The target is the PX domain of human sorting nexin-14.

Target sequence: PYVDFFEDPSSERKEKKERIPVFCIDVERNDRRAVGHEPEHWSVYRRYLEFYVLESKLTEFHGAFPDAQLPSKRIIGPKNYEFLKSKREEFQEYLQKLLQHPELSNSQLLADFLSPNGGET

Starting minibinder sequence: NEELDYALDLAGEIASGNMSDDEAIDADLYVNMAFTEIMENGTPEERALVQRTNEKYADEYKELDKEFEKREKEERKRRRKRARKRKRKRKRHH

Co-folded model of the target and the binder:
Amino acid sequence: PYVDFFEDPSSERKEKKERIPVFCIDVERNDRRAVGHEPEHWSVYRRYLEFYVLESKLTEFHGAFPDAQLPSKRIIGPKNYEFLKSKREEFQEYLQKLLQHPELSNSQLLADFLSPNGGET
Amino acid sequence: NEELDYALDLAGEIASGNMSDDEAIDADLYVNMAFTEIMENGTPEERALVQRTNEKYADEYKELDKEFEKREKEERKRRRKRARKRKRKRKRHH
Repeated sequence: PYVDFFEDPSSERKEKKERIPVFCIDVERNDRRAVGHEPEHWSVYRRYLEFYVLESKLTEFHGAFPDAQLPSKRIIGPKNYEFLKSKREEFQEYLQKLLQHPELSNSQLLADFLSPNGGET
Repeated sequence: NEELDYALDLAGEIASGNMSDDEAIDADLYVNMAFTEIMENGTPEERALVQRTNEKYADEYKELDKEFEKREKEERKRRRKRARKRKRKRKRHH
């Protein structure tokens, strides 16, 4: 399956004390197994650290895949567009590499991460 | 206005070094988003304020970034050691 991703860090939350940015992941499902009841395109929103939780869980259950790893966390970065762009690209590349490995692309952990409901029903 | 004021205060709070790593990550990303928006769409006065703030905290941010990177490296080393220990434990079970 091939899935294209778009990430856009956005914080439109109007909470009084905390404003936590999220990455928008645009998921496109091109499943060769005709799943005619599912939407072909949707969006989910995930925090920066949730990508690293996903990586940790995938490694624990499926073992390490050297070509499907996130870079080390970068906690402080330059305050410019290029840094934001690089983060979106790094996460997009990571997710695309996960989809290239059948063991990872078929993982329930990845499916839950990309699901609007957070899991299978 | 309120978004910029919040981001300016948050930039200083990050620079103070009193945040946990997890808190700093989200805070830094928010500041980056807010500053980028101002640099693209803000008034000249707002853009100048962002630039001054970045210059004001540049050294503190560099030192914090190095400290965080060092801690991340140490944590990865500890995780690798623990993984090796668990693997040997499983072999001895059978």

All structures and binding effects described here are computed predictions, not experimental measurements.

Let's talk about D28N and N32Q in the binder's helix 2, with E67K in helix 3. Together they leave predicted binding about the same, so the starting design remains the current lead. N28 loses the aspartate's salt bridge to target K79, and its backbone hydrogen bond moves from target G77 to I75. Q32 gives up hydrogen bonds to the backbone of target P78 and N80 and rests against F83. Position 67 has no lasting contact either way. The binder shifts and its E3 pairs with target K14, which may offset the losses.

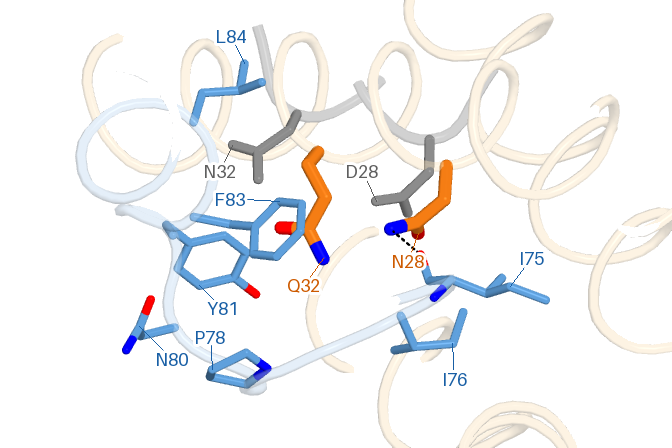
N32Q and D28N near target I75, I76, P78, N80 and F83, with old side chains gray, new ones orange and target residues blue. Throughout, dashed lines are the polar contacts of just the one model drawn; the text follows the consensus of the predictions, so the two can differ.

After L29V in helix 2 and D65W and E72D in helix 3, the binder is predicted to bind more loosely. V29 still meets target P21 and Y48, but W65 and D72 give up salt bridges to target R74 and K73, respectively, while staying in contact with them. Losing charge pairs along this basic loop is a plausible cause, although the pose also moves.

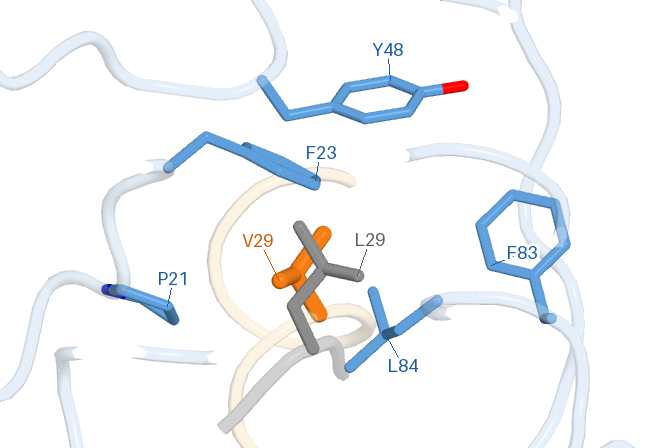
L29V among target P21, Y48, F83 and L84.

After E3D in helix 1 and D65W and F68S in helix 3, the modelled binder holds on to the target more loosely than the current lead does. D3 keeps the salt bridge to target R19 but sits near the like charge of target E12. W65 again forfeits the bridge to target R74, and S68 only grazes the loop where phenylalanine lay against target I75 and I76. Any of these could contribute.

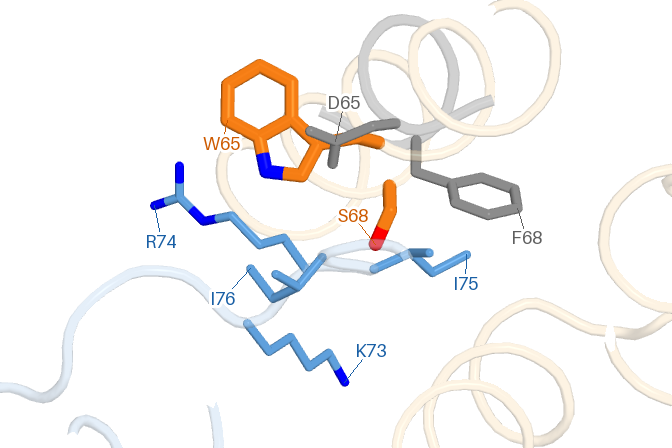
D65W and F68S beside target K73, R74, I75 and I76.

The affinity of the variant with D9E, D26N and D28S is estimated to be close to that of the current lead. Position 9, in helix 1, stays out of the interface. In helix 2, N26 and S28 lose salt bridges to target R47 and K79 but keep their packing against target I20 and I76. S28 also hydrogen-bonds to the I76 backbone in a shifted pose, so the two charges appear replaceable.

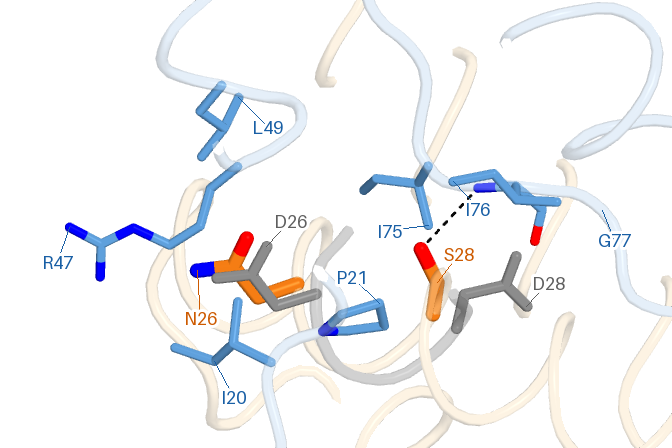
D28S and D26N with target I20, R47, I76 and G77.

Model output for E3D, D21W and I25M: severely impaired binding to the target. In the current lead, E3 pairs with target R19, while helix 2 places D21 against target I75 and I25 against target Y48, L49 and I75. The variant cannot be placed reliably on the target, so its contacts offer no explanation.

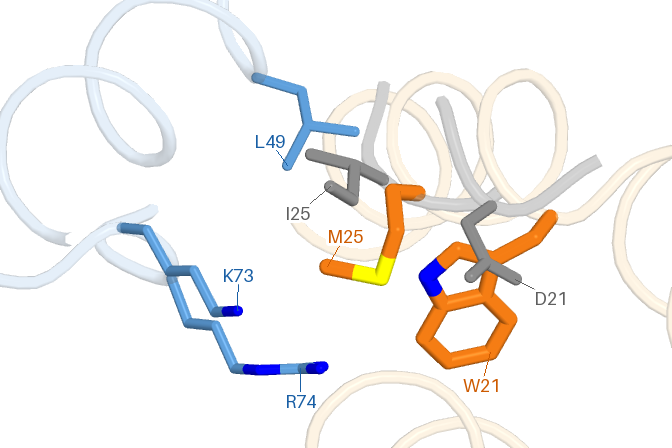
I25M and D21W near target L49, K73 and R74, with the old binder superimposed on the new pose.

Let's talk about D28S in helix 2, with F68V and R79I in helix 3. The combination helps predicted binding and becomes the current lead. S28 drops the salt bridge to target K79 and hydrogen-bonds to the backbone of target I76, while V68 keeps target I75 but lets go of I76. Binder I79 lies against T59 and E60 on a target helix, where arginine had no stable contact. This extension of the interface may explain the gain, though none of the three is tested alone.

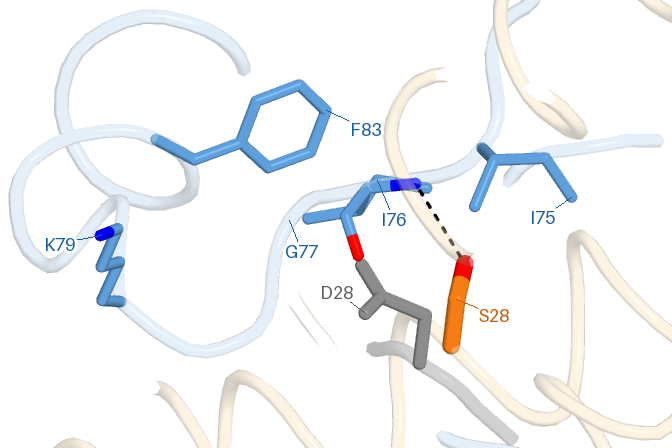
D28S beside target I75, I76, G77 and K79.

After L29V, N32M and M33Y, all in helix 2, the binder is expected to bind as before, and the lead stands. V29 no longer reaches target F83 and L84, and Y33 loses target F5 and L84. M32 exchanges backbone hydrogen bonds for broad packing on the target loop from I76 to Y81 and on L84, perhaps making up for its neighbours.

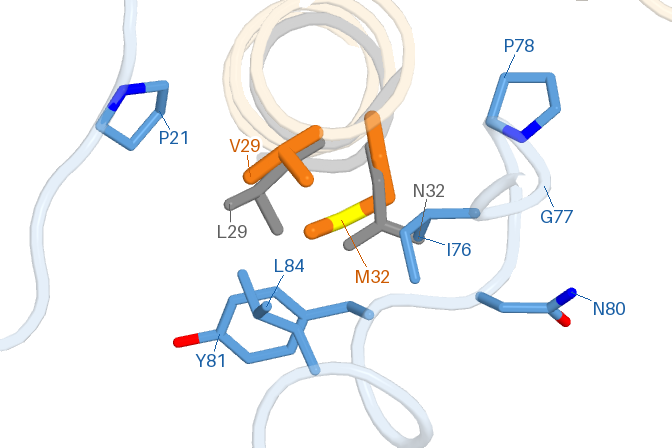
N32M and L29V with target P21, I76, P78, Y81 and L84.

After N32I in helix 2 and N54D and A83R in helix 3, the binder is predicted to hold the target more loosely than the current lead does. The I32 side chain cannot make asparagine's hydrogen bonds to the backbone of target G77 and N80. D54 preserves the existing contacts, while R83 trades packing on target T59 and E60 for an E60 backbone hydrogen bond and contact with G63. Positions 32 and 83 therefore seem the likelier causes.

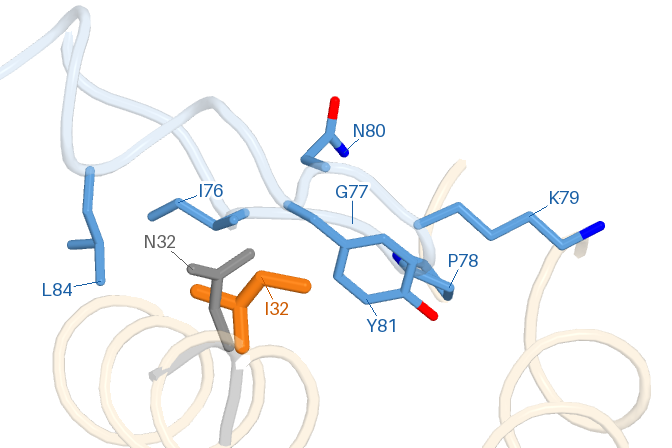
N32I beside target I76, G77, N80 and Y81.

The affinity of the variant with I14T, A34I and E55D is estimated to be higher than that of the current lead, and all three substitutions are carried forward. Positions 14 and 34, in helices 1 and 2, have no persistent target contact before or after. In helix 3, D55 forms a salt bridge with target K79 that glutamate did not. The shorter acid may position its charge better, but indirect effects of the other two cannot be excluded.

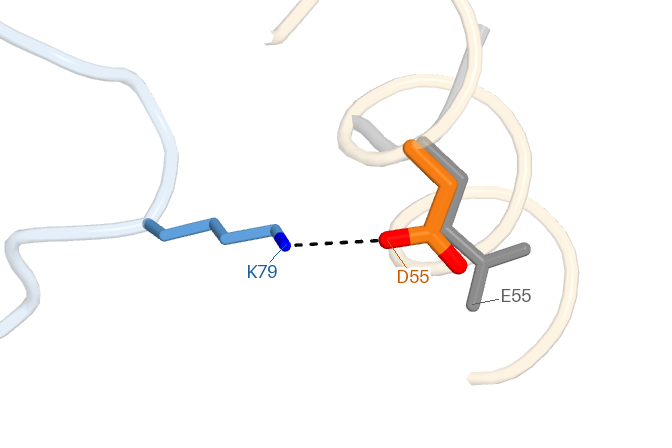
E55D and target K79.

Model output for R76W: improved binding to the target, making this variant the current lead. In helix 3, arginine made a salt bridge with target E55 and a hydrogen bond to the backbone of target L70. Tryptophan instead lies across E55, S56 and T59 of the target helix. Even polar residues offer carbon surface to pack against, and the broad ring probably takes advantage of it.

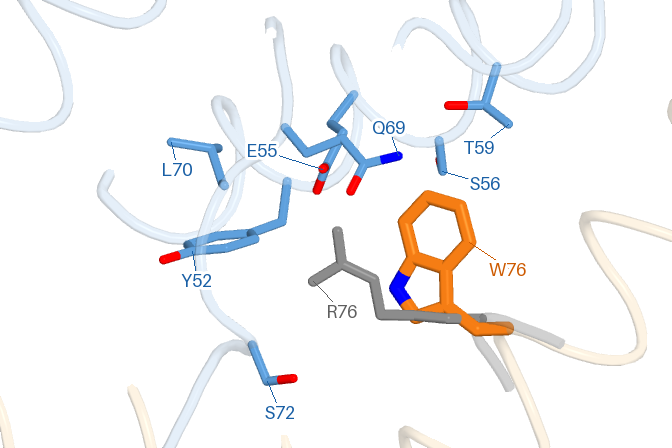
R76W with target E55, S56, T59 and L70.

Let's talk about E72D, in helix 3. It makes no appreciable difference to predicted binding and is not kept. Glutamate already touches target K73, and aspartate adds a salt bridge and a backbone hydrogen bond to that residue. Binder D22 loses its own bridge to the same lysine, so the target may simply be changing partners.

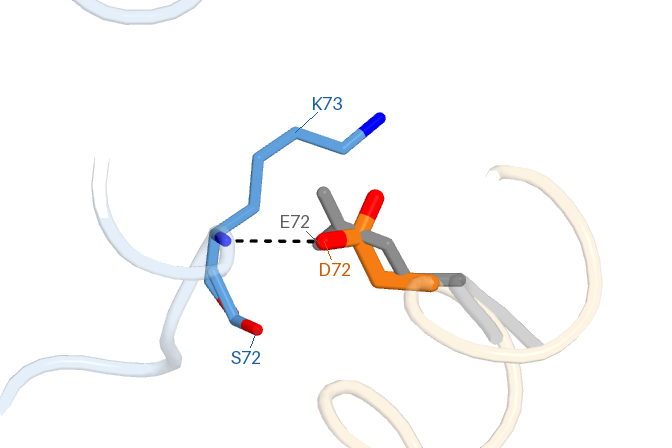
E72D beside target S72 and K73.

After I25M in helix 2, the binder is expected to bind more loosely. Methionine keeps target L49 and K73 and reaches I75, but loses Y48. The salt bridge from binder D22 to target K73 also disappears. The compact, branched isoleucine seems to fit this hydrophobic patch better than a longer, flexible chain.

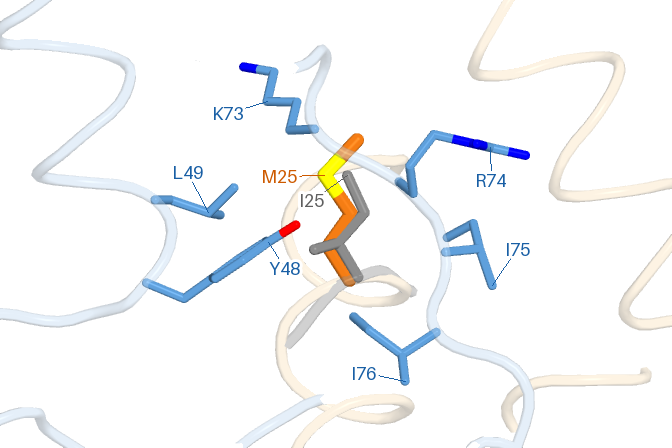
I25M among target Y48, L49, K73 and I75.

After A24I and D26Y in helix 2 and Y61S in helix 3, the modelled binder holds on far more loosely than the current lead does. A24 only brushed the target, and I24 finds no lasting contact. Y26 engages target I20 and L49 more fully than aspartate did, while binder D22 loses target L49 and K73. S61 gives up tyrosine's packing on target I75 and P78 and scarcely reaches the loop. Added bulk at 26 and the missing ring at 61 are both plausible causes.

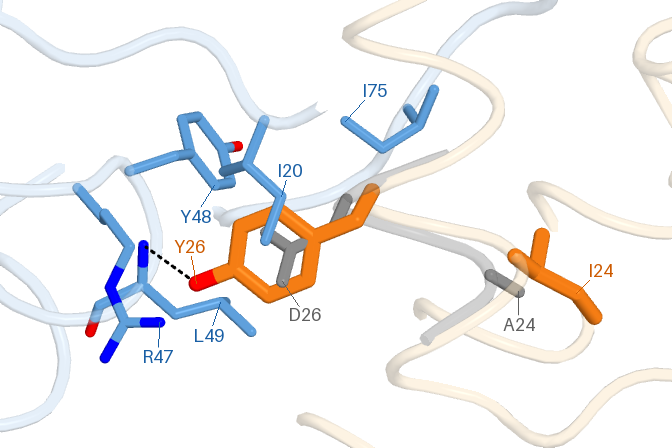
D26Y and A24I with target I20, L49 and I75.

The affinity of the variant with D26N, T36L and A83R is estimated to be far lower than that of the current lead. In helix 2, N26 settles against target I20, and L36 touches target Y81 as threonine did. R83 leaves target E60 for the F61 backbone and G63, and binder I79 loses target T59. A long side chain at 83 may unseat helix 3, but the contacts do not fully explain so large a drop.

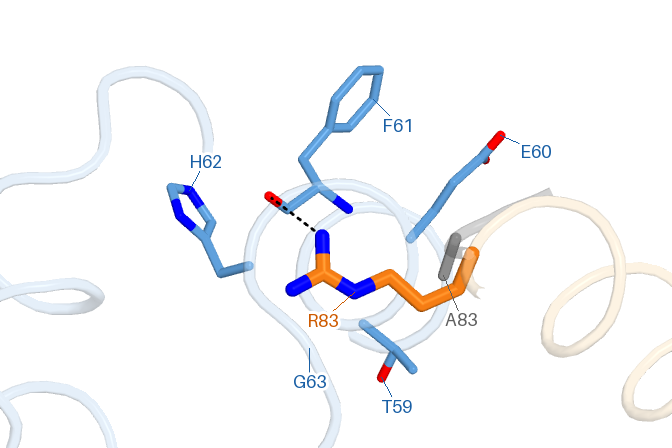
A83R beside target T59, E60, F61 and G63.

Model output for R86Y: essentially unaltered binding, so the current lead stays. Tyrosine retains this helix 3 position's contact with target F61 but loses the salt bridge to target E60. That bridge appears dispensable, possibly because binder R82 also pairs with target E60.

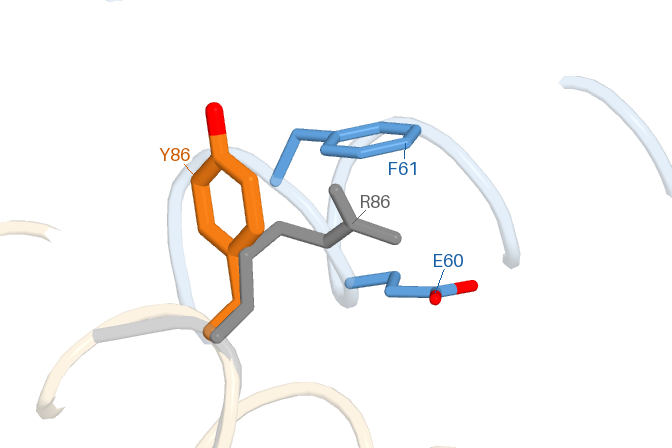
R86Y with target E60 and F61.

Let's talk about T36S, N54A and W76R. Together they hardly change predicted binding, and none is kept. S36 adds a hydrogen bond to the backbone of target Y81, while A54 loses a hydrogen bond to that residue but stays against target P78 and K79. R76 exchanges the ring's packing for its earlier polar links to target E55 and L70. Since tryptophan was favored when tested alone, the other substitutions may be compensating for its removal.

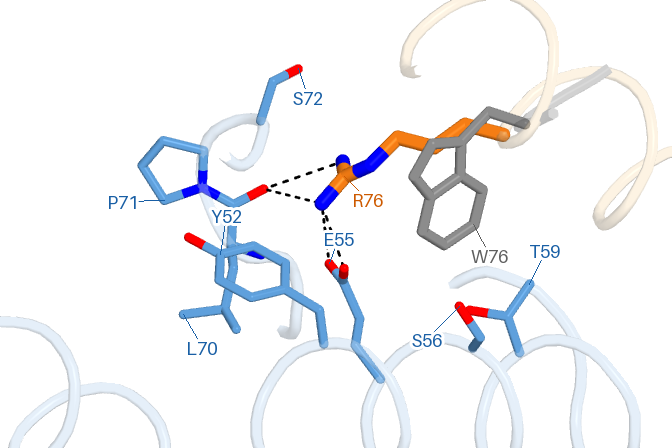
W76R with target E55, S56, T59 and L70.

After S28V, N32Q and Y61I, the binder is predicted to bind much more loosely. V28 touches target I75 but cannot make serine's hydrogen bond to the I76 backbone. Q32 bonds to the backbone of target I76 and G77 instead of G77 and N80, and I61 only skims the loop where tyrosine lay against target I75 and P78. Disturbing several holds on one loop probably accounts for the loss.

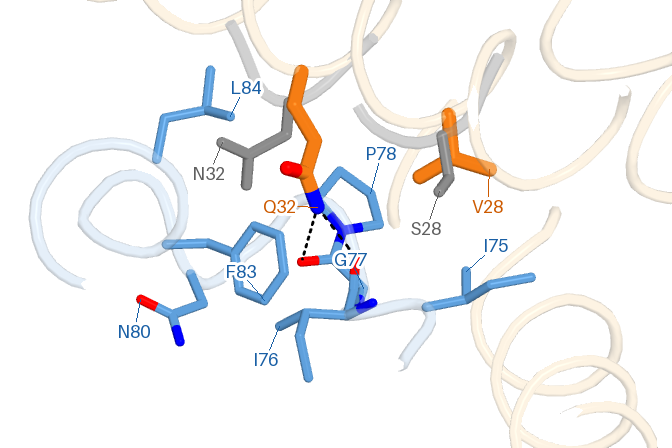
N32Q and S28V near target I75, I76, G77 and N80.

After D22M in helix 2, the modelled binder probably holds on more loosely than the current lead does, though the result is uncertain. Methionine maintains contact with target L49 but cannot form the salt bridge to target K73, which suggests that an acid is useful here.

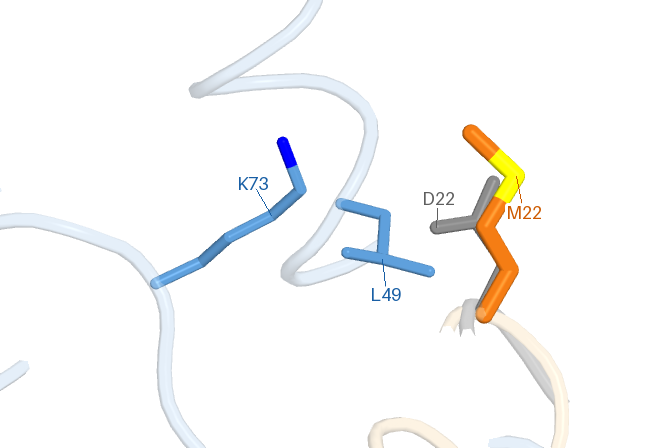
D22M beside target L49 and K73.

The affinity of the variant with N32L, T36S and E72D is estimated to be lower than that of the current lead. L32 packs widely but loses the hydrogen bonds to the backbone of target G77 and N80, and S36 now hardly reaches target Y81. D72 again takes over the salt bridge to target K73 from binder D22. As E72D alone was neutral, the helix 2 substitutions are the more likely cause.

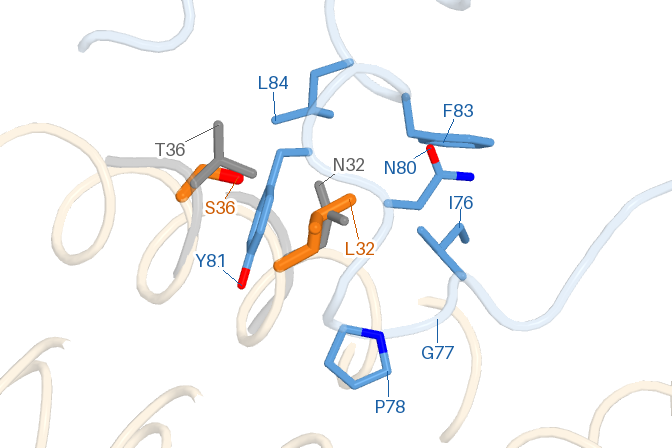
N32L and T36S with target G77, N80, Y81 and F83.

The best design overall is the lead established by R76W, which also carries I14T, D28S, A34I, E55D, F68V and R79I. It is predicted to bind far better than the starting design, and its interface is modelled with confidence.

Final sequence: NEELDYALDLAGETASGNMSDDEAIDASLYVNMIFTEIMENGTPEERALVQRTNDKYADEYKELDKEVEKREKEEWKRIRKRARKRKRKRKRHH

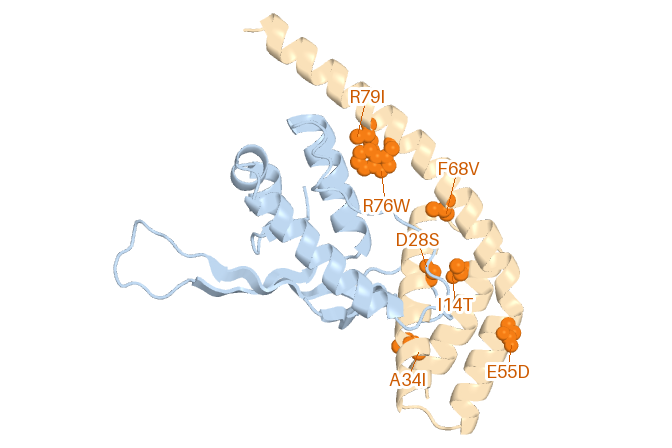
The final complex, with the target pale blue, the binder pale orange and side chains that differ from the start shown as orange spheres.

The predictions favor a binder whose helix 2 covers the target's hydrophobic surface, with I25 on target Y48 and L49, and L29 and M33 around target P21 and L84. Isoleucine is preferred to methionine at 25. Small polar side chains, S28 and N32, suit the backbone of the target loop from I76 to N80, and no variant replacing N32 improves on its lead. Helix 3 meets the same stretch with an aromatic Y61 against target I75 and P78. Acids at binder positions 22, 55 and 65 complement target K73, K79 and R74, respectively.

Farther along helix 3, the predictions favor packing against the target helix from E55 to E60, with tryptophan at 76, isoleucine at 79 and a small residue at 83. Aspartate at 72 and tyrosine at 86 are tolerated. Substitutions to avoid are I25M, probably D22M and, on evidence from combined variants only, D65W, A83R and removal of the ring at 61.